Nanobody design against a DUF211 domain-containing protein

The starting design was a 120-residue nanobody that lay against a DUF211 domain-containing protein, using framework residues as well as all three CDR loops. None of these nanobodies was made or assayed, so every structure and binding effect is a prediction.

Target sequence: MNLRRILLDVDKGLNRPTLTELAGSIEDVPGVDAVKITVTEMDMETMGTSITVEGININYNYLIKVIEDMGCAIHSIDEVITGKHIVK

Starting nanobody: QVQLVESGGALVQPGGSLRLSCAASGRGFTIEFTRWYRQAPGKEREWVAYIDWKTGIALYEDSVKGRFTISRDDARNTVYLQMNSLKPEDTAVYYCAARILLGGQRTLYWGQGTQVTVSS

Modelled complex:
Amino acid sequence: MNLRRILLDVDKGLNRPTLTELAGSIEDVPGVDAVKITVTEMDMETMGTSITVEGININYNYLIKVIEDMGCAIHSIDEVITGKHIVK
Amino acid sequence: QVQLVESGGALVQPGGSLRLSCAASGRGFTIEFTRWYRQAPGKEREWVAYIDWKTGIALYEDSVKGRFTISRDDARNTVYLQMNSLKPEDTAVYYCAARILLGGQRTLYWGQGTQVTVSS
Repeated sequence: MNLRRILLDVDKGLNRPTLTELAGSIEDVPGVDAVKITVTEMDMETMGTSITVEGININYNYLIKVIEDMGCAIHSIDEVITGKHIVK
Repeated sequence: QVQLVESGGALVQPGGSLRLSCAASGRGFTIEFTRWYRQAPGKEREWVAYIDWKTGIALYEDSVKGRFTISRDDARNTVYLQMNSLKPEDTAVYYCAARILLGGQRTLYWGQGTQVTVSS
């Protein structure tokens, strides 16, 4: 499977990791070329985010490990794109 | 300030072996991870192998698992890619890239590439 894009619904703590820390760590996952994190919800304890990851042969299991090791909770996978070309 | 130089690319027969090297030169830097990429003519560049210098965790793209081994020599700031059981589809320019911390900045450095050709 050639994972090219994945969209994750992820909760993080309000203060840590910062969005830039989380994005930087995801960027270092093998196969990742680009990361976008958008804050979608915020309550008194957590921040809900939508994380888009693009690349070539993204290492899915390591991506999940990195996000969870930073203390984030993955609620769902909302989009997956595989193959030779990214669908626009 | 930091320069990566690959070496070891050659022409080999199918089933042969090669060892690629990626040496980092300069002073006052820390290597966080190194990745090997390859690019065949007309194809996108793809990662092949990865090593985290702090933890020693090594990861491989599926098509090379069991045939390629990434390793490092901390004393020489050098990463190796041992390539066994080479196939024609392994033909590509191989690049190393390293995430390097220098002067408080984390920068991805690239080598210029070394050609590997597998053909009878």

Residues are numbered sequentially along each chain, without an antibody numbering scheme. The target's helical D28 was surrounded by the binder's F33, which rested against it, R99 and R106, which formed salt bridges to it, and E32, a nearby like charge. Binder W47, Y50 and L59 covered target P30, with L59 also reaching target Y62. Further along the framework, E44 paired with target R4, while E46, W47 and E61 met target N57. Each step mutated the best nanobody so far, called the template.

Step 1 combined F33K and D52V. F33 lay against target D28, and D52 grazed target Y62. The variant was predicted to bind far worse and was dropped. No reliable pose emerged, so although lysine could in principle pair with D28, neither mutation's effect could be traced.

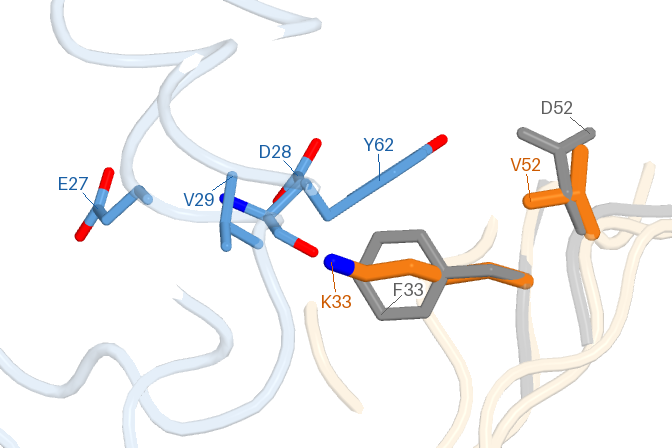
F33K and D52V overlaid on the earlier pose near target D28 and Y62, with old side chains gray, new ones orange and target residues blue. These views use one predicted model apiece and draw its polar contacts as dashes; a bond that most other predictions lack is treated as absent in the text.

Step 2 changed the same phenylalanine beside target D28 through F33L alone. Predicted affinity was much higher, and this became the template. Leucine kept the D28 contact, binder Y50 gained one with target Y62, and binder E46 lost its hydrogen bond to target N57. The smaller side chain may have let the neighboring surfaces settle together.

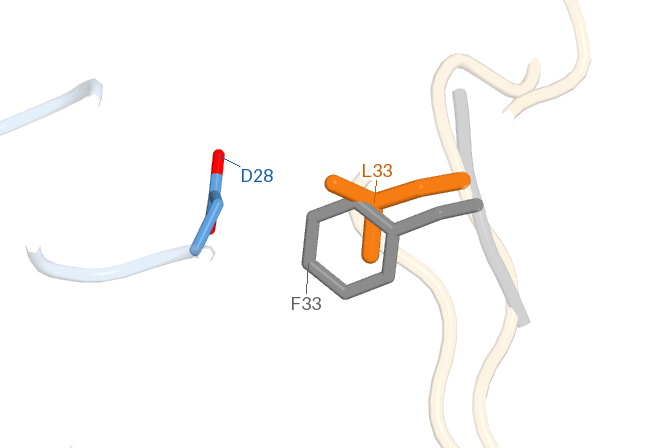
F33L beside target D28.

Step 3, R35W, replaced an arginine that hydrogen-bonded to the backbone of target D28. It was predicted to be severely damaging and was discarded. The variant had no dependable placement, perhaps because the indole could not make up for the lost bond in these surroundings.

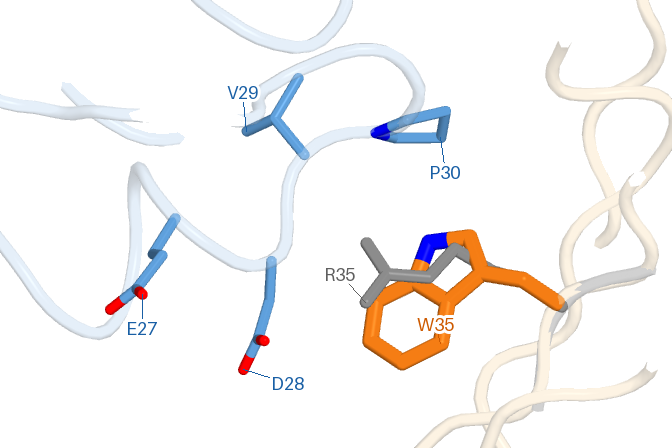
R35W overlaid on the earlier pose near target E27, D28, V29 and P30.

Step 4 introduced T55N and A58T at CDR2 positions with no steady target contact. The pair was predicted to be advantageous and entered the template. Neither new residue engaged the target, so the contacts did not explain the gain.

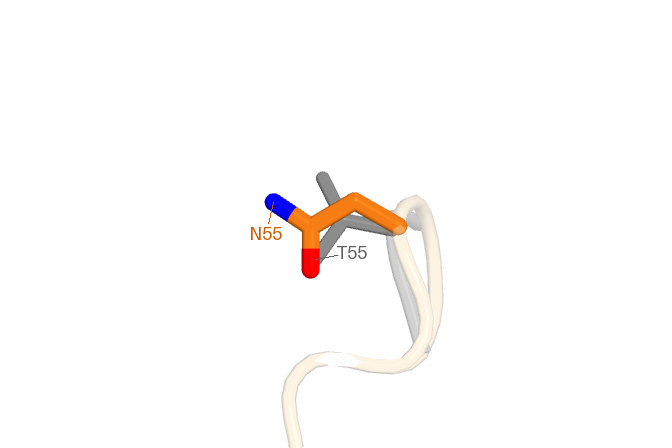
T55N, with no target residue close enough to draw.

Step 5 paired Y50N with R99K. Y50 covered target P30 and Y62, and R99 formed a salt bridge with target D28. Predicted affinity fell sharply, and the template stood. No trustworthy pose was found. Asparagine offers little packing surface and lysine lacks arginine's broad charged group, so either could have been responsible.

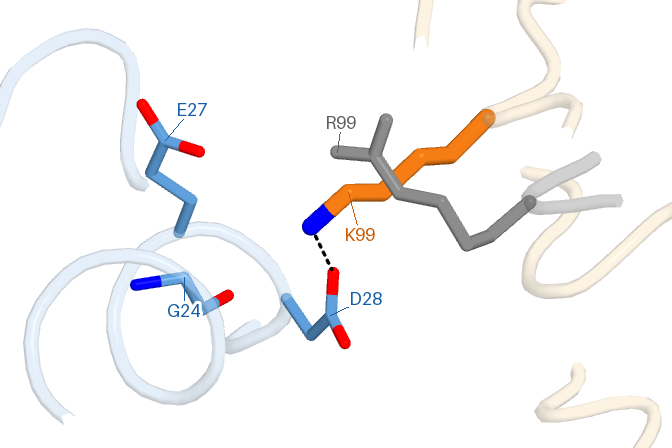
R99K near target G24, E27 and D28.

Step 6 made G28N and Q105E, at binder positions lacking steady target contact. They were predicted to be tolerated, with about the same binding, and were not kept. Both stayed off the interface, which probably explains the indifference, though binder E46 lost contact with target I56.

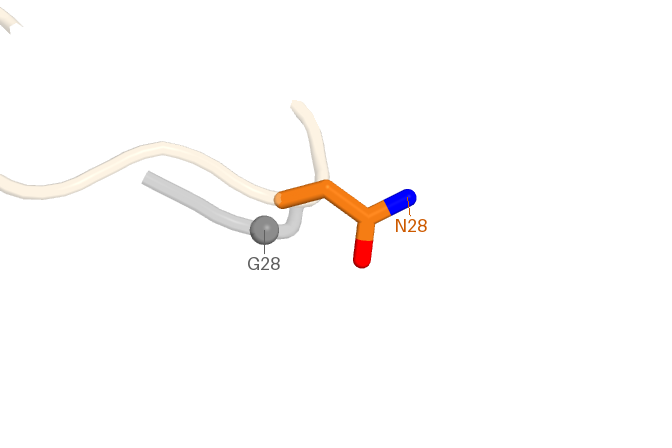
G28N, with no target residue within drawing range.

Step 7 tried R35S at the arginine bonded to target D28's backbone. The variant was predicted to bind much worse and was set aside. It gave no reliable pose; serine was probably too short either to reach that backbone or to pack in arginine's place.

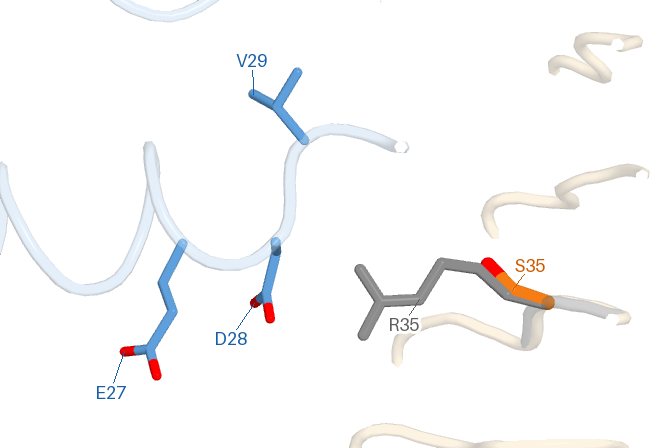
R35S overlaid on the earlier pose near target E27, D28 and V29.

Step 8, L33F, restored phenylalanine where leucine touched target D28. Predicted affinity was lower, so leucine stayed. The ring still contacted D28, suggesting that the preference was a matter of size or shape.

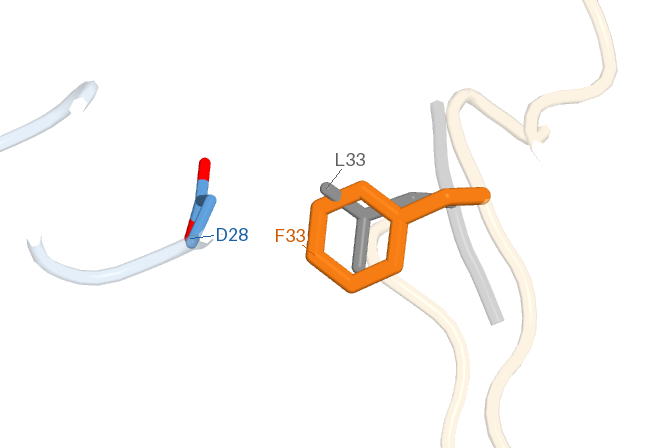
L33F beside target D28.

Step 9 combined G28N, off the interface, with I57T, at an isoleucine resting on target Y62. Predicted binding was essentially unchanged, and the template was retained. Binder N28 made no steady contact, while threonine still touched Y62, so a smaller branched side chain apparently sufficed.

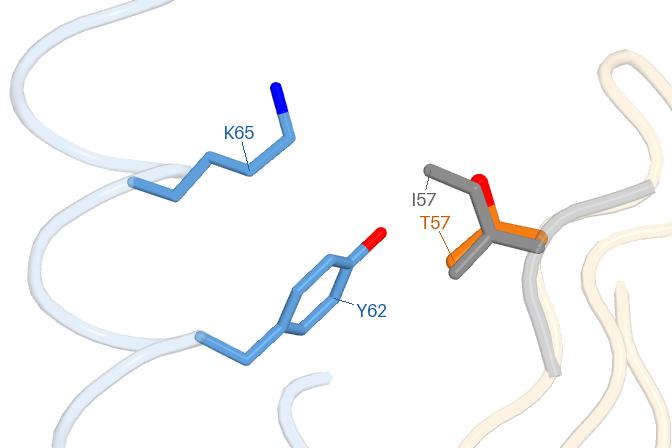
I57T near target Y62 and K65.

Step 10 brought in D52K and L59Y. Binder D52 only brushed target Y62, whereas L59 sat against both P30 and Y62. The pair was predicted to be highly damaging and was rejected. With no credible pose to inspect, crowding by tyrosine and repulsion between lysine and target K65 both remained possible causes.

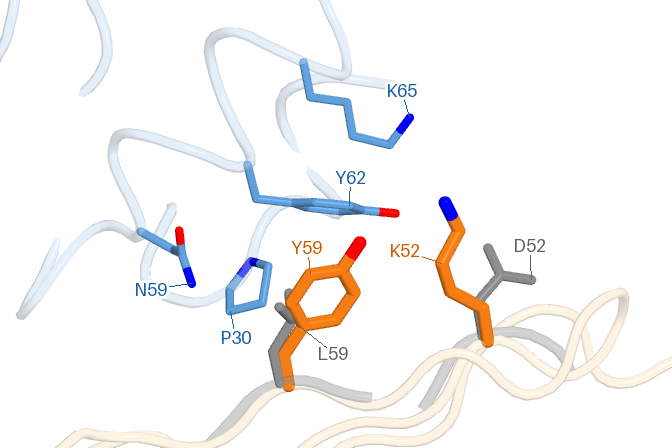
L59Y and D52K overlaid on the earlier pose near target P30, Y62 and K65.

Step 11 joined K54L, at a residue without steady contact, to I57E, at the isoleucine on target Y62. Predicted affinity was far lower, and neither was kept. The nanobody could not be placed with confidence. A carboxylate may suit the tyrosine ring poorly, although K54L could also have contributed.

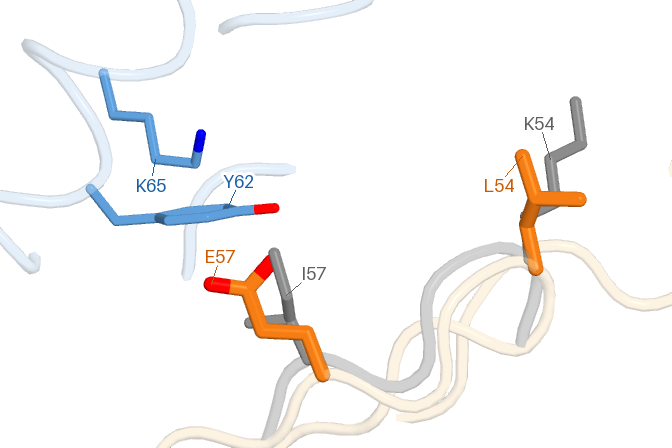
I57E and K54L overlaid on the earlier pose near target Y62 and K65.

Step 12, Y50L, altered only the tyrosine spanning target P30 and Y62. This variant was predicted to bind far worse and was dropped. Leucine touched both residues, but the pose shifted. Binder N55 reached target K65, and binder D52 hydrogen-bonded to target Y62 while approaching the like-charged D69. Meanwhile, the framework lost its salt bridge to target R4 and its contacts with I56. The aromatic ring probably helped hold an orientation in which CDR2 and the framework could both engage.

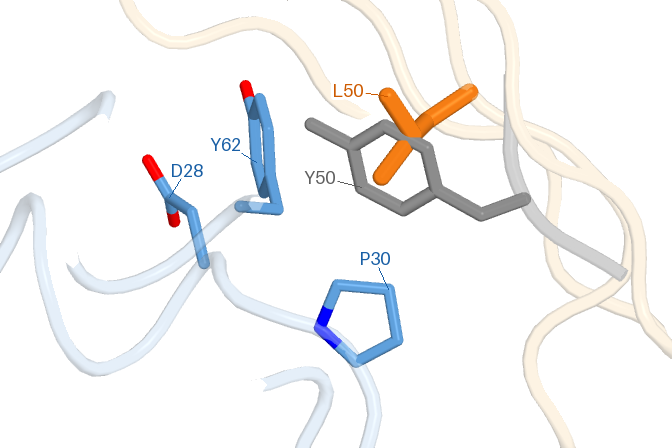
Y50L near target D28, P30 and Y62.

Step 13 combined R35N and D52V, changing the arginine bonded to target D28's backbone and the aspartate skimming target Y62. A large loss of affinity was predicted, leaving the template as it was. No dependable pose emerged. Asparagine may have been too short, like serine, but its effect was not separated from that of D52V.

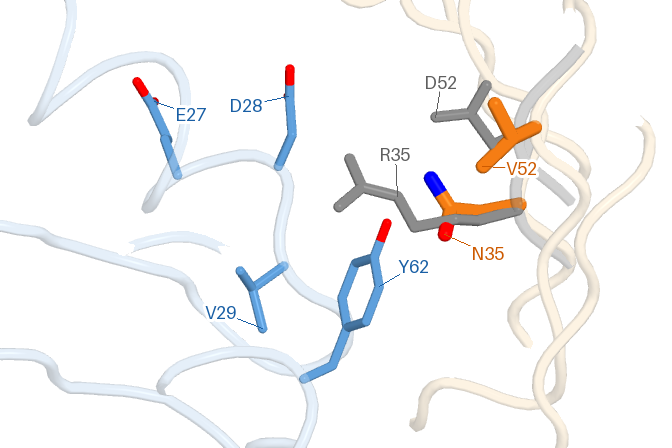
R35N and D52V overlaid on the earlier pose near target D28 and Y62.

Step 14 applied Y50V and L59S to two residues covering target P30 and Y62. Together they were predicted to be very damaging and were discarded. The nanobody took a different pose, with V50 on target M44 and S59 lacking a steady partner. Removing so much nonpolar surface probably undid the original fit.

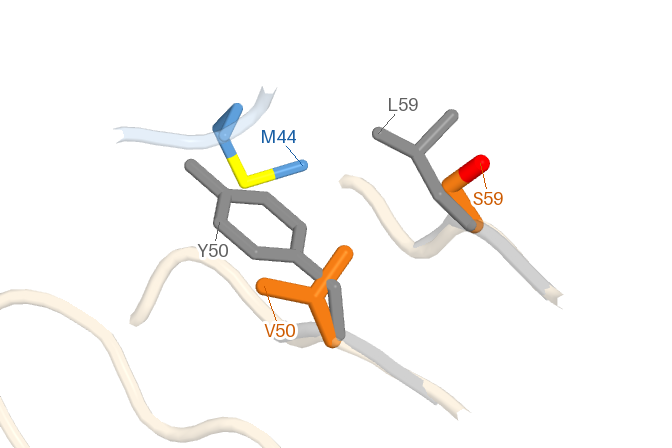
Y50V and L59S with target M44, the old binder overlaid on the new pose.

Step 15 paired E32L with R35W. Binder E32 had no steady contact in this template, and R35 still bonded to target D28's backbone. The variant was predicted to bind better and became the template. Tryptophan lay against D28, L32 made no steady contact, and binder R106 lost its salt bridge to D28. Since R35W alone had fared so badly in step 3, its value apparently depended on context. Removing the acidic E32 may have helped, but T55N and A58T had also arrived in between.

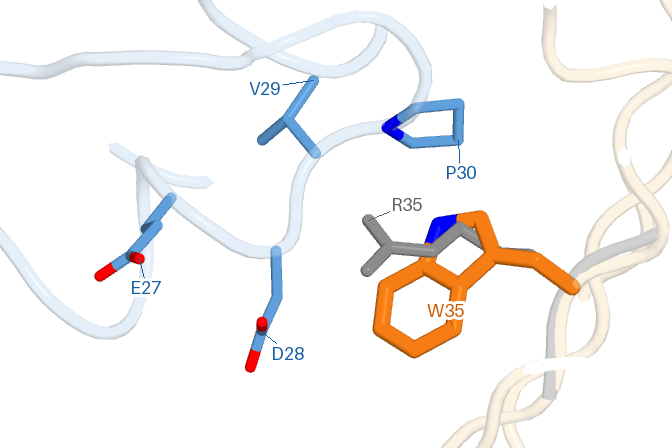
R35W near target E27, D28, V29 and P30.

Step 16 made W35V and L59I, where tryptophan touched target D28 and leucine touched target P30 and Y62. Predicted affinity dropped, and the template held. Isoleucine kept both partners, but valine had none, and binder E46 lost target I56. The missing bulk at position 35 was a plausible cause, though it was not isolated.

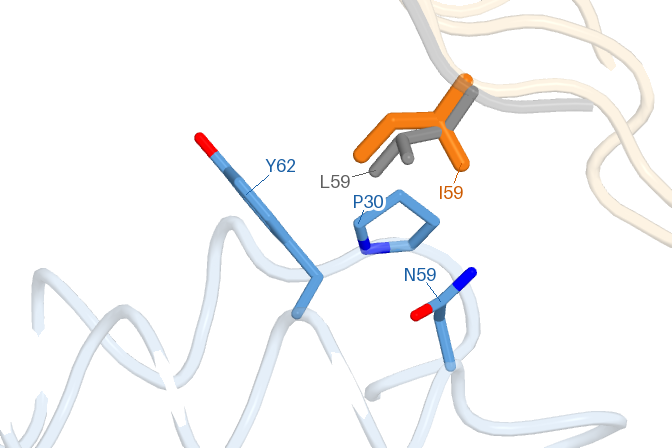
L59I near target P30, N59 and Y62.

Step 17 combined L33H, at the leucine against target D28, with Y50F, at the tyrosine over target P30 and Y62. The pair was predicted to be tolerated without a gain and was not adopted. Histidine both touched and hydrogen-bonded to D28, and phenylalanine kept tyrosine's partners, suggesting that the hydroxyl was dispensable. Binder D52 gained a hydrogen bond to target Y62 and binder R99 a salt bridge to target E27, while E46 lost target I56. The cost of shedding water may have offset the new polar bonds.

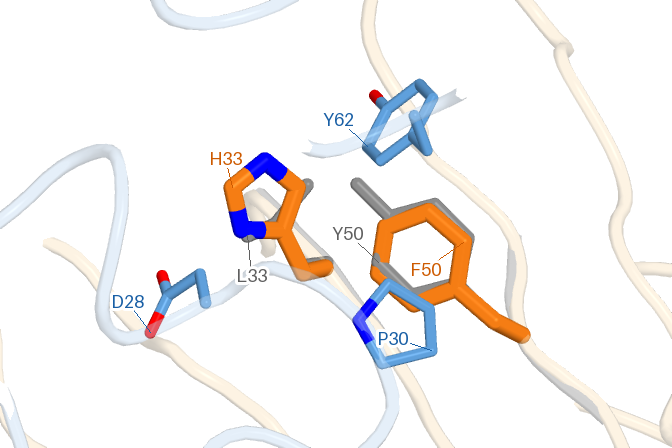
Y50F and L33H near target D28, P30 and Y62.

Step 18 introduced T34S, at a residue without steady contact, and W35R, at the tryptophan on target D28. The variant was predicted to bind worse and was not kept. Serine stayed off the interface, and binder E46 lost target I56. Arginine merely grazed target E27, D28 and V29 without recovering its backbone bond, which suggests that this template suited tryptophan better, though T34S may have contributed.

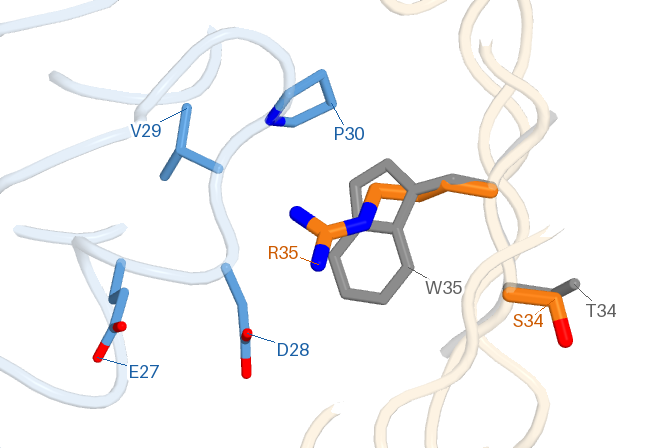
W35R and T34S near target E27, D28, V29 and P30.

The best design overall came from step 15 and carried E32L, F33L, R35W, T55N and A58T. It was predicted to bind far better than the starting nanobody, with a confidently modelled interface.

Final nanobody: QVQLVESGGALVQPGGSLRLSCAASGRGFTILLTWWYRQAPGKEREWVAYIDWKNGITLYEDSVKGRFTISRDDARNTVYLQMNSLKPEDTAVYYCAARILLGGQRTLYWGQGTQVTVSS

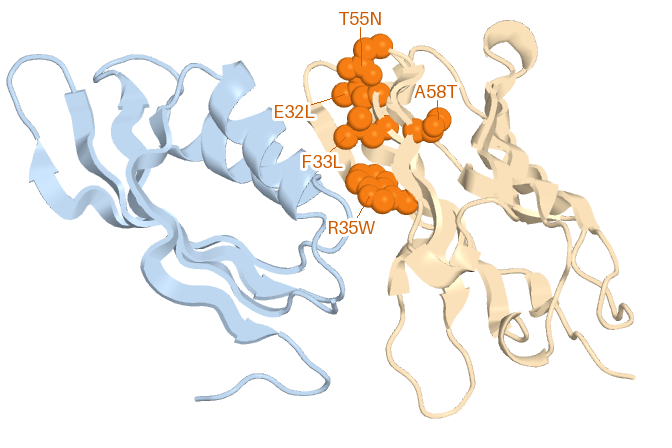
The final complex, with the target pale blue, the binder pale orange and side chains that differ from the start as orange spheres.

The predictions favored a binder that held three patches at once. Around target D28, they favored leucine over phenylalanine at binder position 33, a salt bridge from R99, and a large side chain at 35: arginine in the earlier templates, tryptophan alongside L32, N55 and T58. Over target P30 and Y62, they favored an aromatic ring at binder position 50, leucine at 59, and isoleucine or threonine at 57. In the framework, which was never mutated, E44 paired with target R4, E44 and E46 touched target I56, and W47 covered target P30 and G31 while hydrogen-bonding to the backbone of N57.

The predictions argued against short side chains at binder position 35 and against losing the ring at 50. Lysine at 33 or 99, valine or lysine at 52, glutamate at 57, and tyrosine or serine at 59 also warranted caution, although each appeared only within a pair of mutations predicted to be damaging.